Antibody Fv variants against horse NK-lysin

The target is the saposin B-type domain of the antimicrobial peptide NK-lysin from Equus caballus: QGIACWSCRKILQKLEDLVGEQPNEATINEAASRVCRNLGLLRGACKKIMRTCLRLISRDILAGKKPQEVCVDIKLCKHKA

Starting Fv, with heavy (HC) and light (LC) chains each numbered sequentially: VH: QVQLQESGPGLVKPSETLSLTCTVSGFPVSSSNLHWVRQAPGKGLEWLGVIYIDGSATYNTPFTSRLTISVDTSKNQFSLKLSSVTAADTAVYYCARQIKHYLLHWGQGTLVTVSS VL: EIVLTQSPDFQSVTPKEKVTITCRASQSVDKYLHWYQQKPDQSPKLLIKHISKLQSGIPSRFSGSGSGTDFTLTINSLEAEDAATYYCQQHESSLLTFGQGTKLEIK

Predicted starting complex, target first:
């Protein structure tokens, strides 16, 4: 797994933390609007991921998938061994 | 506001099917992964299985041939059926709601006794 | 299957003392290790999620630590209401497992 995978997992972990304990479309969208703040060098990648992948990310978060699994689904990580 | 409540018969005869329902309120039953967990008297917690929001289910290995978990969205309920029960299936049965990667909301539990 | 082994099975403890409960996993569970408290005749209650994150409403005397396969729940100054059975639980696997439990009683 490379730098893109590591970056994706870090971003998705922050997103998951911001969603709180009432995950739904509205709370995930709200969290996505804030997740890229204060990410330094990851901000650009974060904005691209949120713009292009949020629908699948939201579906996966609601399904209880972990950051690694979400990042596999959006093709930034490879399947685990 | 969020509530889960188990219901069903407290007594089931050996070889019959144990059937329980969890009625949920405060959220749509189809919006969360939902679990069954049981606890035999004086024993620890045993995970039975989960039904996912897409309607698929995963069952703990010893129960794959006997256990079915299902959802009724019109009644906001999900259910457990465990076939061919024995005294070893005597337990308190809990329904639980997954948030992220942990079980946050639990029902009160219902005791089911398997006795001839 | 990921087996979680807790230690001790039982401990009799004096109020105000520090209590340590361990949980050992048969393989790595990454961060997906959680702790629950169950008082007599009650449902389990989430205490700590993701190794060390305290659930809302849980007193700060509870803390969690560990990594890899070895995890610890600590109660820094035991209160009488902490008499309960404690379980670790993993969700690294799609097949969830619980530890066998640790029962704490007050002397």

All structures and outcomes here come from computed predictions, not from measurements.

Trial 1. Q: With the starting Fv as the template, what does HC H101R in CDR-H3 do? A: Predicted affinity is about the same, so the template stays. Arginine keeps a hydrogen bond to the backbone of target G64, but gives up histidine's hydrogen bond to target E16 and brings positive charge near target K66. New packing between HC Y102 and target E21 may partly compensate.

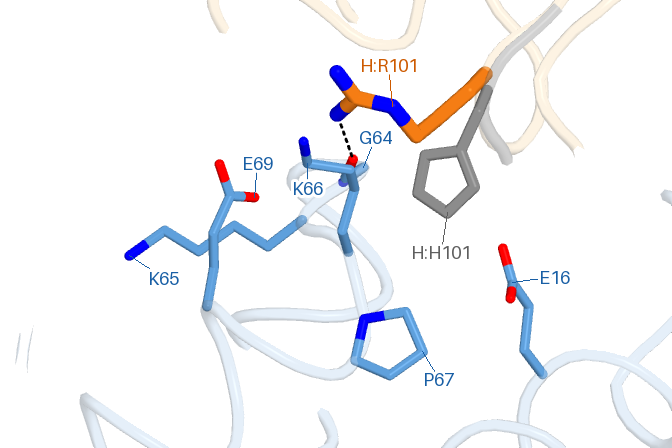
HC H101R near target E16, G64 and K66, with the old side chain gray, the new one orange and target residues blue. These views use one predicted model apiece and draw its polar contacts as dashes; the text follows the consensus of the predictions, so the two can differ.

Trial 2. Q: How does HC I99V in CDR-H3 fare? A: It is predicted to bind slightly better and becomes the template. Valine, one carbon smaller, rests against target E21 and P23 just as isoleucine does. The compact branched side chain may fit this loop a little more comfortably.

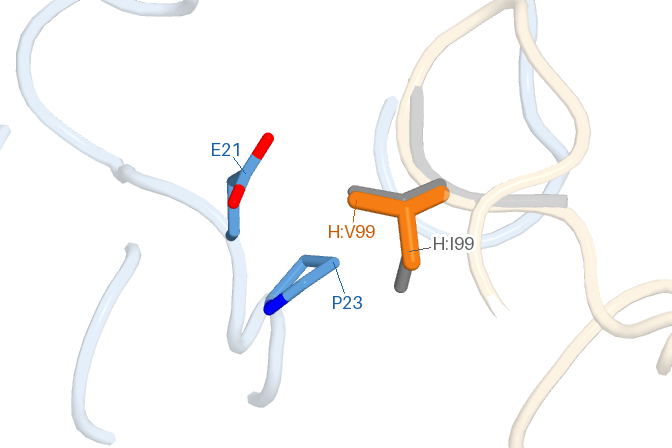
HC I99V beside target E21 and P23.

Trial 3. Q: What follows from LC K31I in CDR-L1? A: This replacement is expected to enhance affinity and is carried forward. It removes a positive charge at the rim, where either side chain only grazes target Q13. Elsewhere, HC I53 loses contact with target L62. These contacts do not explain the gain.

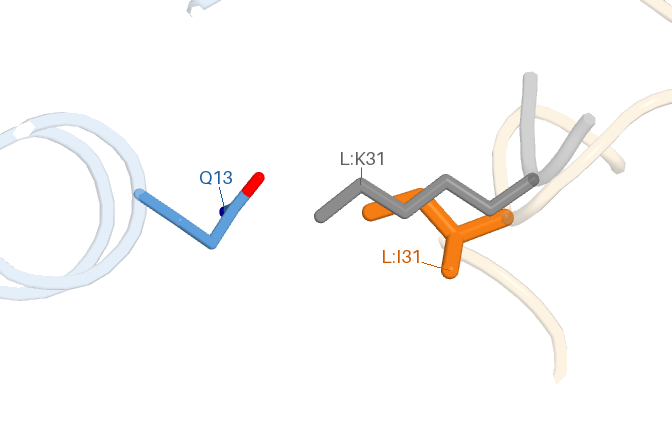
LC K31I beside target Q13.

Trial 4. Q: What is the effect of HC K100R in CDR-H3? A: The variant is predicted to bind worse, and the template stands. Lysine's hydrogen bonds to the backbone of target E16 and G20 give way to salt bridges with target E16 and D17. Meanwhile, HC H101 stops packing against target E16, and LC Q55 loses its bond to target E21. The added charge pairs, including two elsewhere, apparently fail to repay these losses.

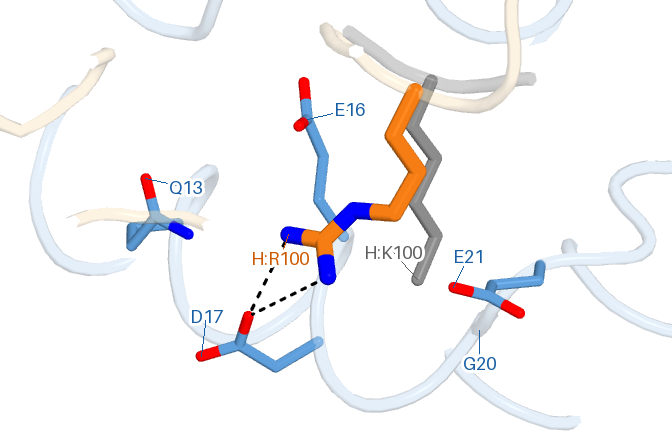
HC K100R with target E16, D17 and G20.

Trial 5. Q: How does HC H101Y compare with the template? A: It is expected to be a far weaker binder and is set aside. Tyrosine still hydrogen-bonds to target E16 and adds a bond to the backbone of target K65. However, the Fv shifts, and HC N33 and HC I53 lose their contacts with target A63. The larger ring probably cannot fit the original arrangement.

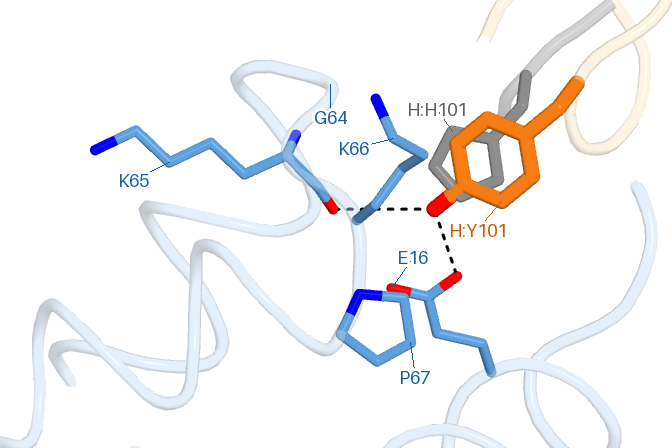
HC H101Y with target E16, K65 and K66.

Trial 6. Q: What happens with HC K100L? A: Leucine is predicted to stabilize the complex and joins the template. It cannot make lysine's hydrogen bonds, but it stays against target E16 and reaches target P23. Target E21 also trades a hydrogen bond with HC Y102 for one with LC S56. Together with the arginine result, this suggests that nonpolar contact with the proline ring suits the position better than positive charge.

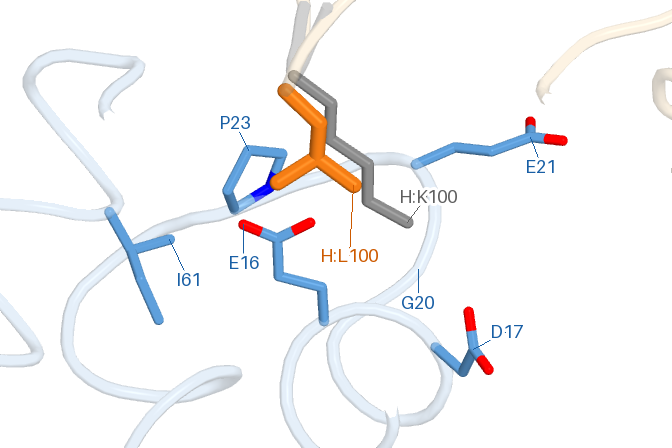
HC K100L with target E16, G20 and P23.

Trial 7. Q: Does the framework replacement LC K49H matter? A: By the score it is roughly level with the template, which is retained. Lysine's salt bridge to target E21 disappears, and histidine finds no lasting contact. The bridge seems dispensable, perhaps because that glutamate has several other partners.

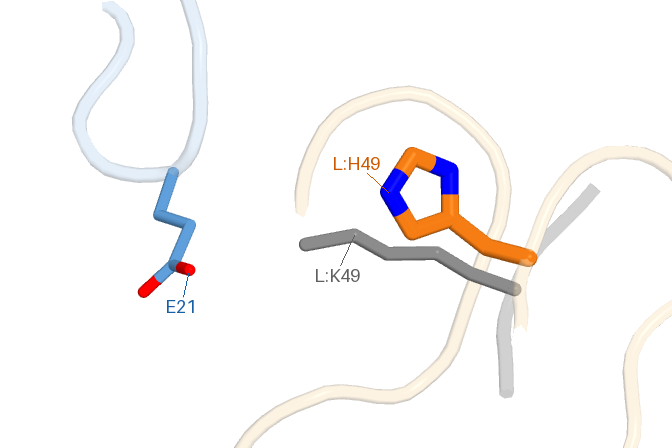
LC K49H and target E21.

Trial 8. Q: What does HC H101D do? A: It is far inferior by the score and is not kept. Histidine lies against target E16 and K66, whereas the aspartate variant cannot be placed reliably, leaving its contacts unknown. Repulsion from target E16 and loss of the ring's packing are plausible causes.

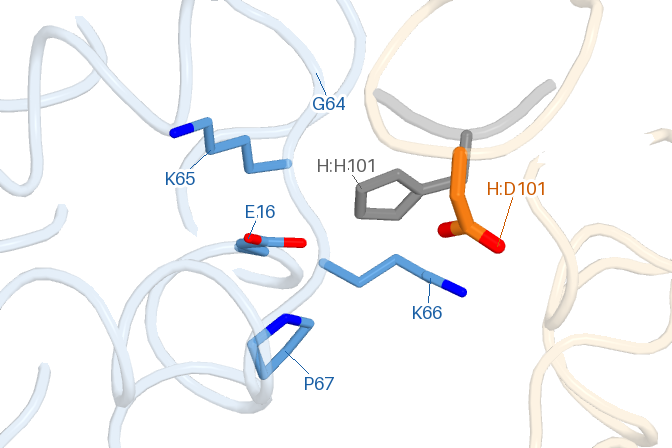
HC H101D with target E16, G64 and K66.

Trial 9. Q: How does LC Q55N in CDR-L2 fare? A: Expected affinity hardly moves, and the template keeps glutamine. The shorter amide scarcely reaches target E21, which loses its hydrogen bonds from both this position and LC S56. New contact between LC K53 and target D17 may offset that.

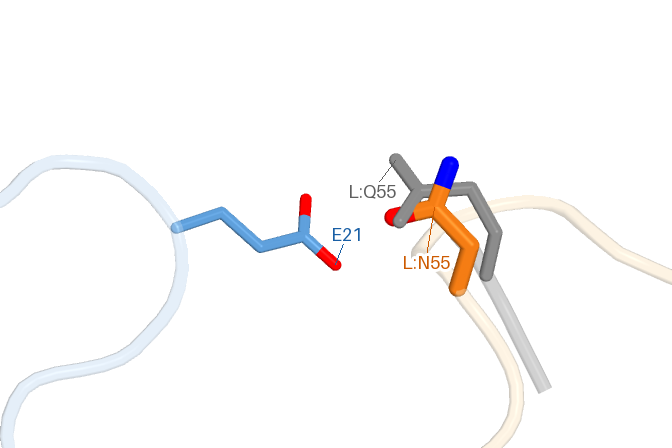
LC Q55N and target E21.

Trial 10. Q: What comes of HC I53V in CDR-H2? A: It is predicted to bind about equally well, so the template is unchanged. Both branched side chains touch target A63, suggesting that isoleucine's extra carbon adds little. Contacts around target E21 rearrange without an evident net effect.

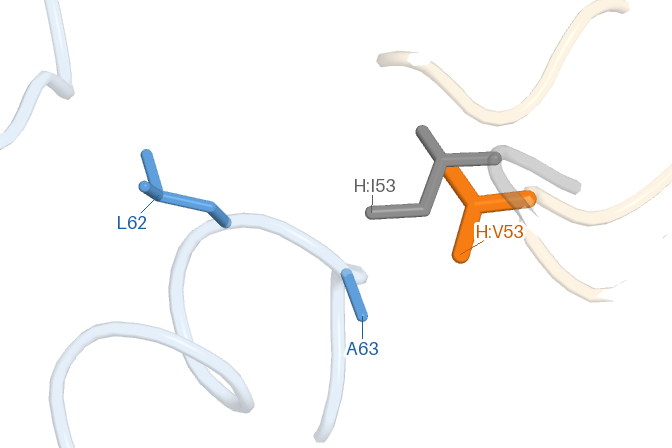
HC I53V beside target L62 and A63.

Trial 11. Q: What is the effect of LC E92W in CDR-L3? A: Predicted stability is essentially unchanged, and the template keeps glutamate. Both residues hydrogen-bond to target K66 through their own backbone, which probably explains why such different side chains are tolerated.

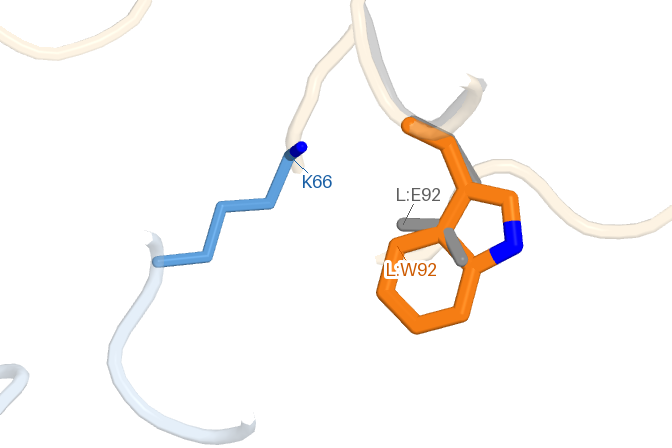
LC E92W beside target K66.

Trial 12. Q: How does HC V99H compare with the template? A: It is expected to reduce affinity sharply and is dropped. Histidine retains valine's neighbors, touches target Q22 and bonds to the backbone of target G20 and E21. Yet HC L100 comes off target P23, and LC S56 loses its bond to target E21. A bulkier polar ring may crowd this loop despite adding contacts.

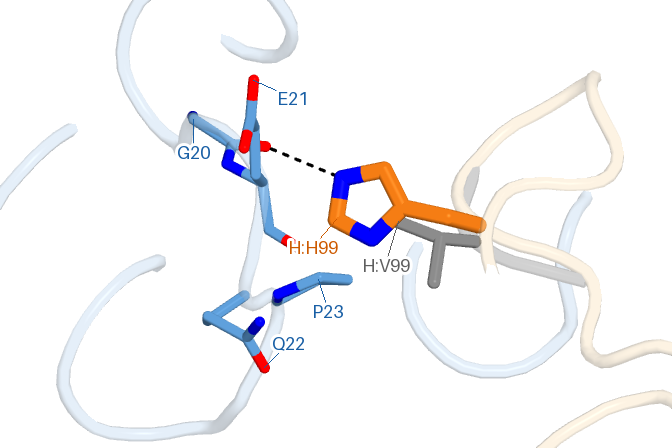
HC V99H with target G20, E21, Q22 and P23.

Trial 13. Q: What happens with LC Y32A in CDR-L1? A: Alanine is predicted to destabilize the complex greatly, so tyrosine stays. The small side chain still touches target K66 but offers much less surface. The bond from LC E92 to that lysine disappears, as do links from LC K49 and LC S56 to target E21. The ring likely braces the target lysine for its other partners.

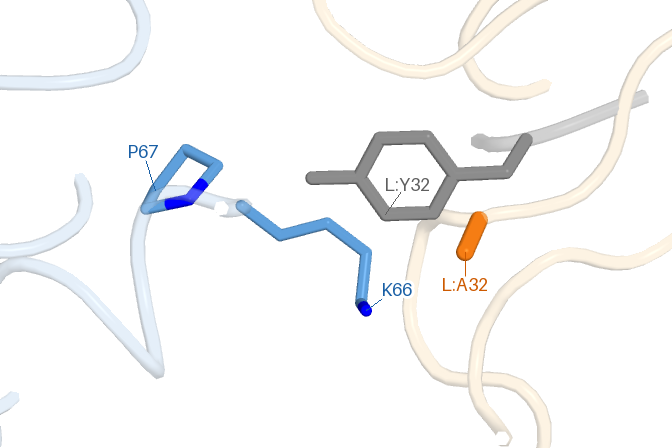
LC Y32A with target K66 and P67.

Trial 14. Q: What follows from HC N33Y in CDR-H1? A: The variant is predicted to bind far worse, and the template holds. Asparagine's side-chain hydrogen bond to the backbone of target A63 gives way to packing and a bond between backbones. Elsewhere, HC V99 and LC Q55 lose contacts with target E21, and HC L100 with target P23. Accommodating the ring may loosen the hold on that loop.

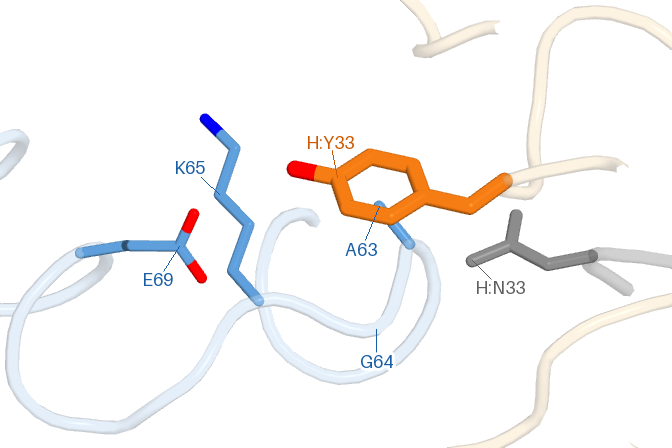
HC N33Y with target A63, G64 and K65.

The best design combines HC I99V/K100L with LC K31I, has a confidently modelled interface and is expected to be a far stronger binder than the start: VH: QVQLQESGPGLVKPSETLSLTCTVSGFPVSSSNLHWVRQAPGKGLEWLGVIYIDGSATYNTPFTSRLTISVDTSKNQFSLKLSSVTAADTAVYYCARQVLHYLLHWGQGTLVTVSS VL: EIVLTQSPDFQSVTPKEKVTITCRASQSVDIYLHWYQQKPDQSPKLLIKHISKLQSGIPSRFSGSGSGTDFTLTINSLEAEDAATYYCQQHESSLLTFGQGTKLEIK

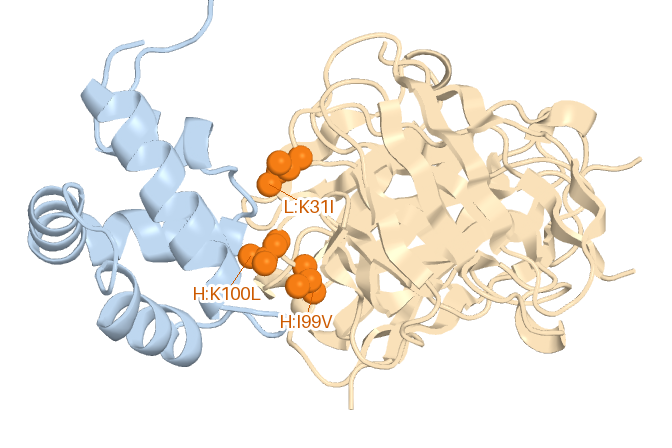
The whole final complex, with the target pale blue, the binder pale orange and side chains that differ from the start as orange spheres.

The predictions favor an interface centered on CDR-H3: compact valine at HC 99 against target E21 and P23, nonpolar leucine at HC 100 against target E16 and P23, and histidine at HC 101 between target E16 and K66, though arginine scores similarly there. They also favor a small amide at HC 33 for the backbone of target A63, and an aromatic ring at LC 32 against target K66. Isoleucine is preferred to lysine at LC 31, for unclear reasons.

HC 53 and LC 49, 55 and 92 each tolerate the single replacement tried. The predictions argue against tyrosine at HC 33 or 101, histidine at HC 99, arginine at HC 100, aspartate at HC 101 and alanine at LC 32. On this target, a snug fit appears to count for more than extra hydrogen bonds or salt bridges.